Designing a minibinder against a Dyadobacter lipocalin family protein

The target is a lipocalin family protein from Dyadobacter, possibly a single domain of it: MTKLLFALTIPLFLLACKKDSPKPDPTIQTIVGTWKHTAYEKNVNGVKTWAPIDVEPHYMTFRSDGLIVDSNGLPQCCAPKAYYVNGVLFEVQPKETVPVNDQCGLVDCISCDTWNIEQTENELIVTICQPHNLKSKYIRE

The starting binder is: GVEEVFRLLRRLAKKLPEEEREELLKEIDRVEKNYKRAEKEGRIPAERVNPKAMEKMYRENGRETALELVKFALEVLKKYQ

The two are predicted to dock like this:
């Protein structure tokens, strides 16, 4: 009896295949996924250099529709409505209702209209905005 | 300012059970040191934690929210632009 019940659960697991995500816009196809913050740009006496992260890193996830989400799958606070990927503008327009992230009422955002994202293989260089235009480096998880 | 935020995070962490408290207080210390270093090095975070809003959320939603509030604030404070 127990072996029969176990066999029934196994096929059900296999039938719950991952649903294909909607095909992403070609502009963002290579940035979809989760990225780990690994370095930040600093300015020392007018010279910009990279410094490593020495705390538990934060992560950033791009959905296939371009929405940026946190580790709980909720919209990242202060995320832009549009961003450039390697010089090409992408506007975030999810087709499904976007869940509310109530915790975003806990933050004040520096107003930035768009981000600039430079993507090479497994690296993102993100420029959010001013006043100093310093960059953040992410690697693909 | 941000000093008020870190004082609030420690206050909330101290309300947690001992096994969660110690590890969280260590993380708060690490994040604060990194935040202050980044400020001296010219970084300005794109997101700022609002301590009044955070304290209001805690009061309205009860003591069980302390861990999630501290974790959320630390995620915000770890971001560098």
């Amino acid at each position: 009896m127990t072996k029969l019940l176990f066999a029934l659960t196994i096929p059900l697991f296999l039938l719950a295949c991952k649903k294909d995500s909607p095909k992403p816009d070609p502009t963002i196809q290579t940035i979809v996924g989760t990225w780990k913050h690994t370095a930040y740009e600093k300015n020392v006496n007018g010279v910009k250099t990279w410094a490593p992260i020495d705390v538990e890193p934060h992560y950033m996830t791009f959905r296939s529709d371009g929405l940026i989400v946190d580790s709980n799958g909720l919209p990242q606070c202060c995320a832009p409505k549009a961003y450039y990927v390697n010089g090409v503008l992408f506007e975030v327009q999810p087709k499904e209702t976007v869940p509310v992230n109530d915790q975003c009422g806990l933050v004040d955002c520096i107003s930035c209209d768009t981000w600039n994202i430079e993507q090479t293989e497994n690296e993102l260089i993100v420029t959010i905005c001013q006043p100093h235009n310093l960059k953040s480096k992410y690697i693909r998880e | 300012g941000v000093e008020e935020v870190f004082r609030l995070l420690r206050r909330l962490a101290k309300k947690l059970p001992e096994e969660e408290r110690e590890e969280l207080l260590k993380e708060i210390d690490r994040v604060e040191k990194n935040y202050k270093r980044a400020e001296k090095e010219g970084r300005i975070p794109a997101e700022r934690v609002n301590p009044k809003a955070m304290e209001k959320m805690y009061r309205e939603n009860g003591r069980e929210t302390a861990l999630e509030l501290v974790k959320f604030a630390l995620e915000v404070l770890k971001k560098y632009q």

All structures and binding outcomes here are computed predictions, and none comes from an experiment.

Trial 1. The first mutation is E to R at position 47, in the binder's first strand, where the glutamate rests against target C78. In terms of predicted binding, it makes the binder inferior to the starting design, which remains the working design. The arginine touches target C77, C78 and V107 and hydrogen-bonds to the C77 backbone, but binder R43 and F72 lose some of their contacts. A positive charge probably suits this largely nonpolar patch poorly.

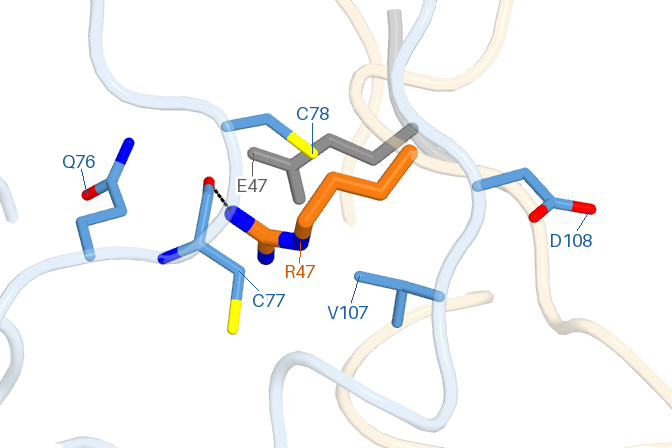
E to R at binder position 47 near target C77, C78 and V107, with the old side chain in gray, the new one in orange and target residues in blue. Each close-up shows one of several predicted models, with close polar atoms joined by dashes; some don't hold up in repeat predictions, and the text doesn't count them.

Trial 2. The same glutamate, lying against target C78, now undergoes E to M at position 47. Against the working design, this likely wins on predicted binding, and M47 is carried forward. Methionine keeps the C78 contact and adds target V107. Arginine also reached both residues, so the advantage probably comes from covering them with a flexible, uncharged side chain.

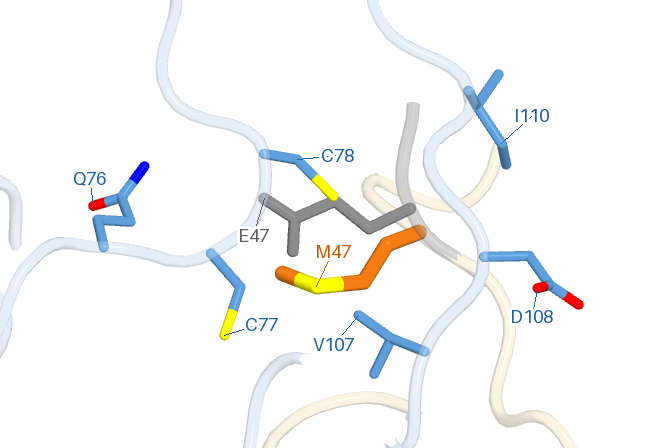
E to M at binder position 47, near target C77, C78 and V107.

Trial 3. Next is A to L at position 53, in the third helix, where the alanine sits against target L106. According to the prediction, the binder becomes worse at holding the target, so A53 stays. Despite its size, leucine only grazes target G105 and L106. It may be too bulky to settle where a methyl group fits.

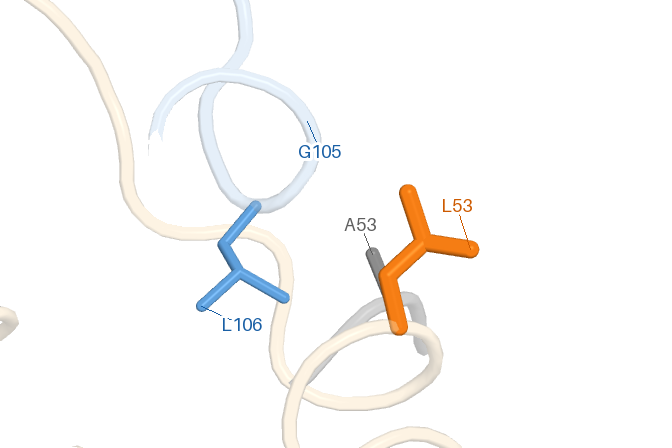
A to L at binder position 53, near target G105 and L106.

Trial 4. The mutation M to S at position 54 replaces a neighboring residue that only brushes target L106. Applied to the working design, it is predicted to disfavor binding and is dropped. Serine brushes L106 too, so the contacts do not explain the result. One possibility is that methionine supports the helix better.

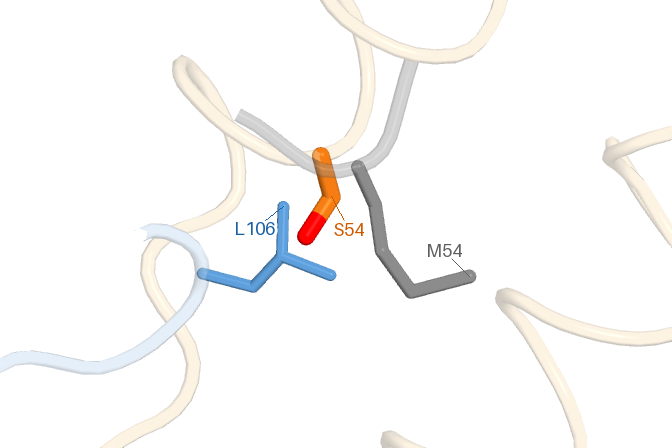
M to S at binder position 54, near target L106.

Trial 5. In the fourth helix, F to H at position 72 changes a ring that lies against target Q103, L106 and V107. For modelled binding, this presumably leaves the binder inferior to the working design, and F72 stays. Histidine still touches Q103 and L106 and hydrogen-bonds to the Q103 backbone, but it misses V107, while binder A53 slips off L106. The smaller, more polar ring probably covers this hydrophobic surface less well.

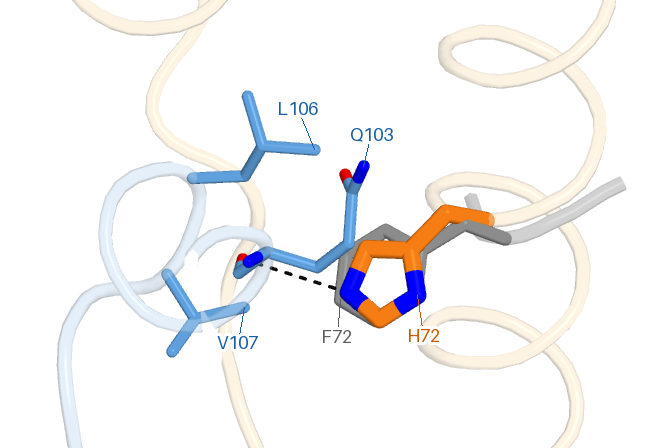
F to H at binder position 72, near target Q103, L106 and V107.

Trial 6. Two mutations come together, R to K at position 48 and K to R at position 79. Binder R48, in the first strand, makes a backbone hydrogen bond with target D108 and leans on I110, while binder K79, in the fourth helix, touches target H58. The pair likely ties with the working design on predicted binding and is not kept. K48 preserves both contacts, and R79 adds a hydrogen bond to H58. The swaps conserve charge and long side chains, which may be why they are tolerated together.

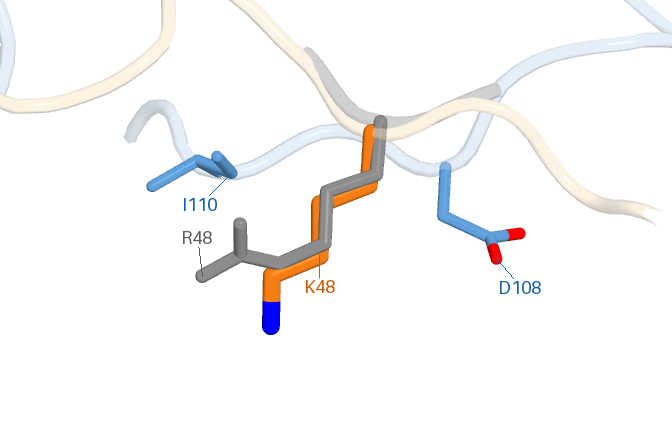
R to K at binder position 48, near target D108 and I110.

Trial 7. This trial combines R to N at position 48 with F to L at position 72. The arginine contacts target D108 and I110, and the phenylalanine covers target Q103, L106 and V107. The prediction has the binder holding the target less well, so neither is adopted. N48 keeps the backbone bond but loses I110, L72 loses V107, and binder A53 again leaves L106. Shorter side chains plausibly cover too little surface, though the cost cannot be assigned to either mutation.

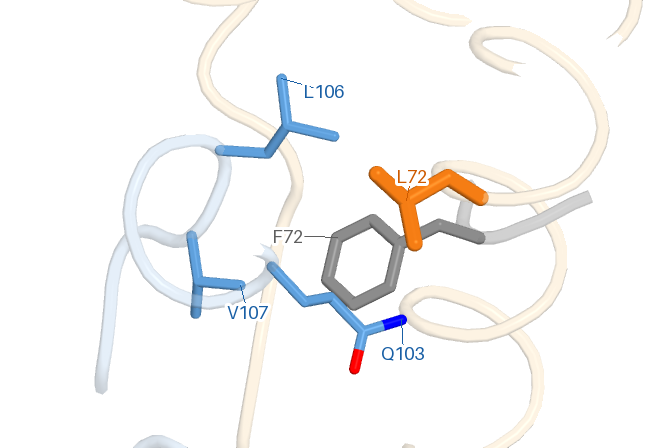
F to L at binder position 72, near target Q103, L106 and V107.

Trial 8. The mutation L to I at position 69 alters a fourth-helix residue in marginal contact with target L106. Applied to the working design, it is computed to be binding-neutral, and L69 stays. Isoleucine makes no lasting contact with the target, which suggests that the original touch contributes little.

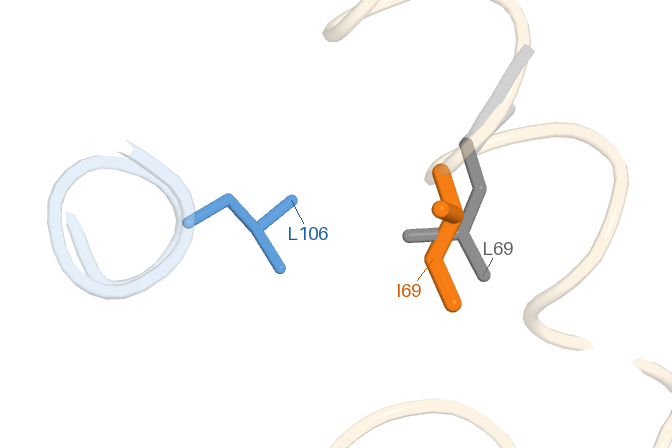
L to I at binder position 69, near target L106.

Trial 9. With F to Y at position 72, we return to the ring on target Q103, L106 and V107. In terms of predicted binding, the binder is on par with the working design, which keeps F72. Tyrosine preserves all three contacts and hydrogen-bonds to the Q103 backbone. Histidine made that bond too, so the difference between them probably lies in the larger ring, which still reaches V107.

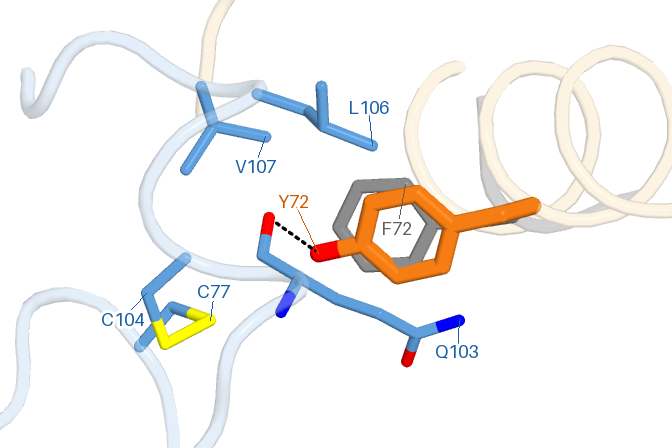
F to Y at binder position 72, near target C77, Q103, C104, L106 and V107.

Trial 10. Now F to R at position 72 replaces the same ring over target Q103, L106 and V107. Against the working design, it likely loses on predicted binding and is discarded. The residue hydrogen-bonds to Q103 through its own backbone but packs only against L106, and binder A53 and K79 lose their contacts with target L106 and H58, respectively. A long, charged chain seems a poor substitute for a broad, nonpolar face.

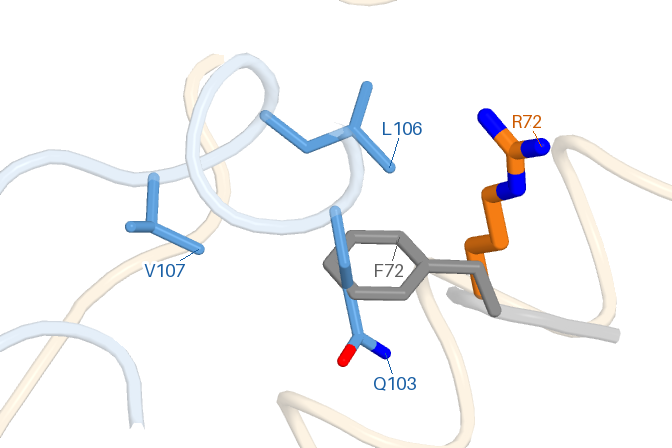
F to R at binder position 72, near target Q103, L106 and V107.

Trial 11. The fourth helix takes two mutations, E to L at position 68 and V to I at position 76. The glutamate skims target Q103, and the valine rests on target V107. According to the prediction, the binder is worse at holding the target, and both are dropped. L68 has no stable target contact, while I76 still meets V107. Crowding at 76 or an exposed leucine at 68 could be responsible, but the contacts do not settle the matter.

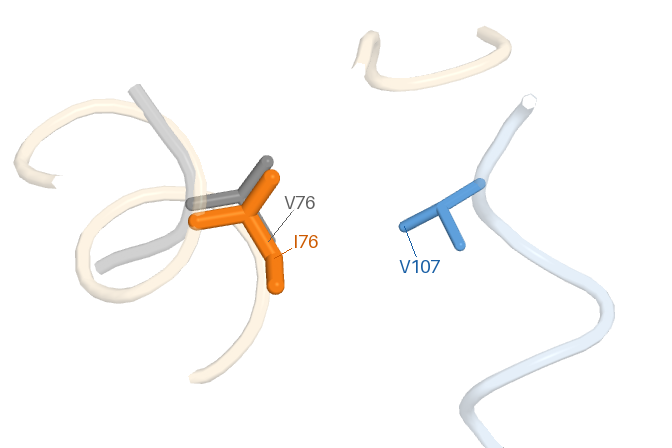
V to I at binder position 76, near target V107.

Trial 12. The mutation A to G at position 53 removes the methyl group that meets target L106. This is expected to disfavor binding, so the working design keeps its alanine. Glycine scarcely reaches L106 and may also loosen the helix. Taken with the leucine result, this suggests that the site prefers a side chain that is small but still able to pack.

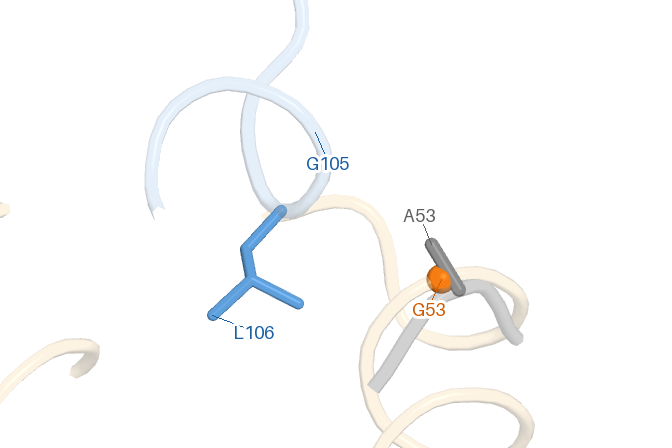
A to G at binder position 53, near target G105 and L106.

Trial 13. Next, F to N at position 72 again changes the residue covering target Q103, L106 and V107. For predicted binding, the result is inferior to the working design and is set aside. Only a hydrogen bond from the residue's backbone to Q103 remains, and binder A53 and R48 lose their packing on target L106 and I110, respectively. Every variant at 72 that gives up V107 also pulls A53 off L106, so a large ring may help seat this whole region.

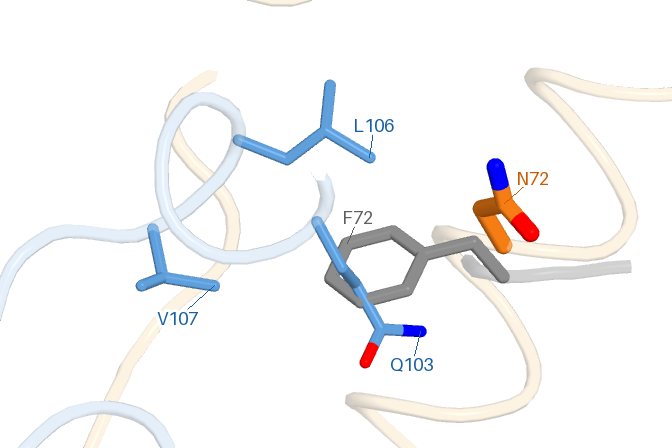
F to N at binder position 72, near target Q103, L106 and V107.

Trial 14. The mutation K to Q at position 79 changes the residue lying against target H58. It likely wins on predicted binding, and Q79 joins M47 in the working design. Glutamine keeps the H58 contact and hydrogen-bonds to target Q76. Elsewhere, binder I44 gains contacts with target Q130 and N133, while binder R37 loses its salt bridge to target D54. A neutral amide may suit the histidine's surroundings better than a positive charge, although the shifts elsewhere could also contribute.

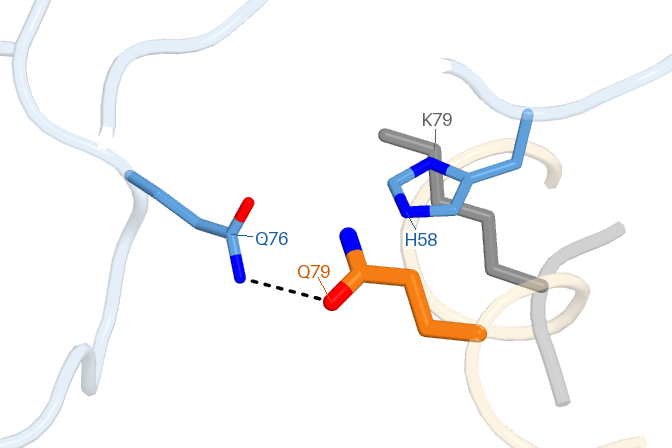
K to Q at binder position 79, near target H58 and Q76.

Trial 15. In the second helix, R to G at position 37 removes a side chain that now packs against target Y40 and hydrogen-bonds to it. The prediction finds the binder no better or worse at holding the target, and R37 stays. Glycine makes no persistent contact, but binder Q81 now touches Y40. That may compensate, or the arginine may simply contribute little.

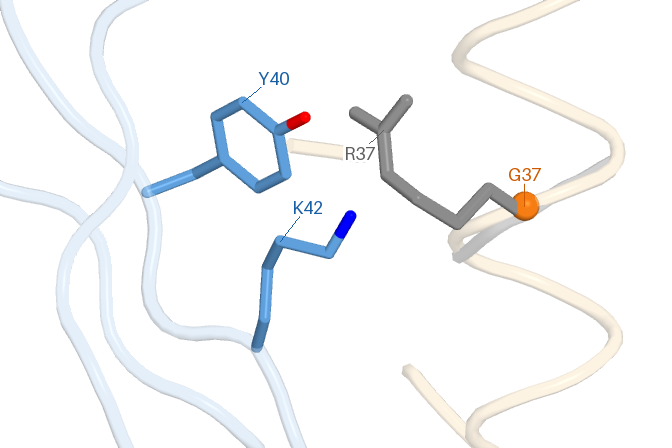
R to G at binder position 37, near target Y40 and K42.

Trial 16. The mutation E to K at position 68 reverses the charge of a residue that only skims target Q103. Applied to the working design, it is predicted to be binding-neutral and is not kept. Lysine touches Q103 just as lightly, so the sign of the charge seems unimportant at this edge of the interface.

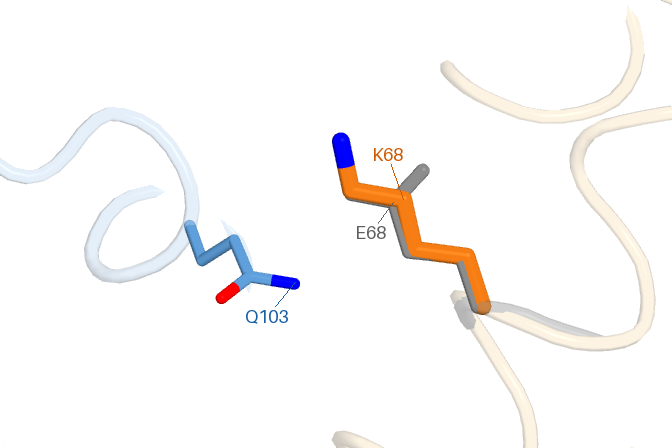
E to K at binder position 68, near target Q103.

Trial 17. This trial pairs N to A at position 34, in the second helix, with R to K at position 43, in the following loop. The asparagine hydrogen-bonds to target D54. The arginine rests on target L134 and hydrogen-bonds to S136 and the backbones of L134 and K135. In terms of predicted binding, the pair makes the binder superior to the working design, and both are kept. A34 only grazes target D54 and V55, while K43 retains the L134 packing and the S136 bond. Binder R37 regains its salt bridge to target D54, and binder K78 trades target V55 for P57 and H58. The smaller side chains may let their neighbors settle more favorably, but neither mutation can be credited alone.

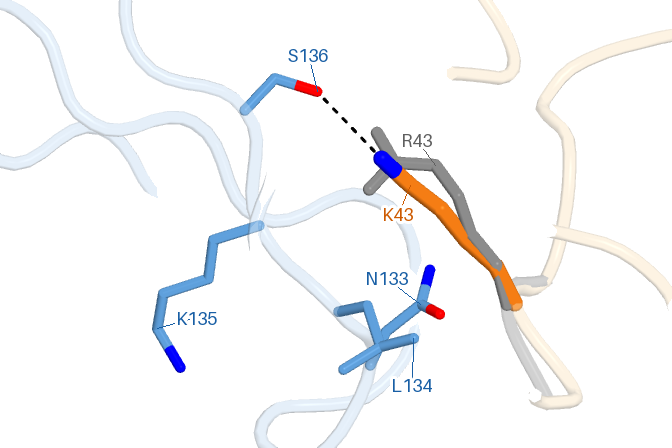
R to K at binder position 43, near target N133, L134, K135 and S136.

The best design overall carries N to A at position 34, R to K at position 43, E to M at position 47 and K to Q at position 79. It is predicted to bind far better than the starting design, and its interface is modelled with confidence.

Its sequence is: GVEEVFRLLRRLAKKLPEEEREELLKEIDRVEKAYKRAEKEGKIPAMRVNPKAMEKMYRENGRETALELVKFALEVLKQYQ

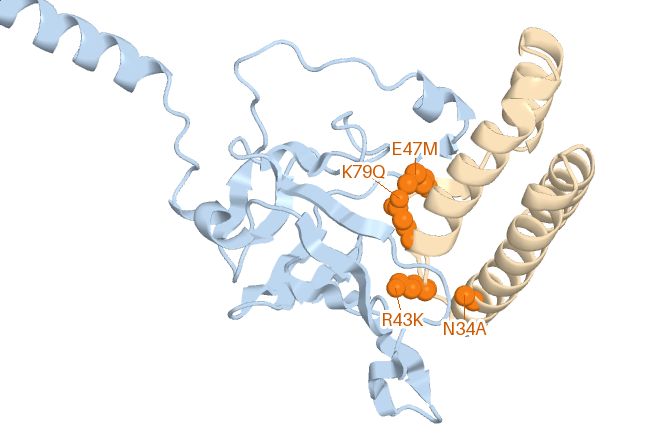
The whole final complex, with the target in pale blue, the binder in pale orange and the side chains that differ from the start as orange spheres.

For this target, the predictions favor close nonpolar coverage of its C77, C78, L106 and V107. On the binder, that means methionine at 47, a large aromatic ring (F or Y) at 72 and alanine at 53, supported by M54, M57 and V76. Beside this patch, the backbones of binder A46, R48 and N50 hydrogen-bond with target I110, D108 and L106, and a long side chain at 48 also reaches I110.

Farther out, the predictions favor glutamine at binder position 79 against target H58, and lysine at 43 against target L134 and S136, the latter tested only together with alanine at 34. Binder positions 37 and 69 tolerate the changes tried, and 68 accepts either charge. The models argue against a charged residue at 47, a smaller or charged one at 72, leucine or glycine at 53, and serine at 54. They also suggest that an added hydrogen bond does not make up for lost hydrophobic packing on this surface.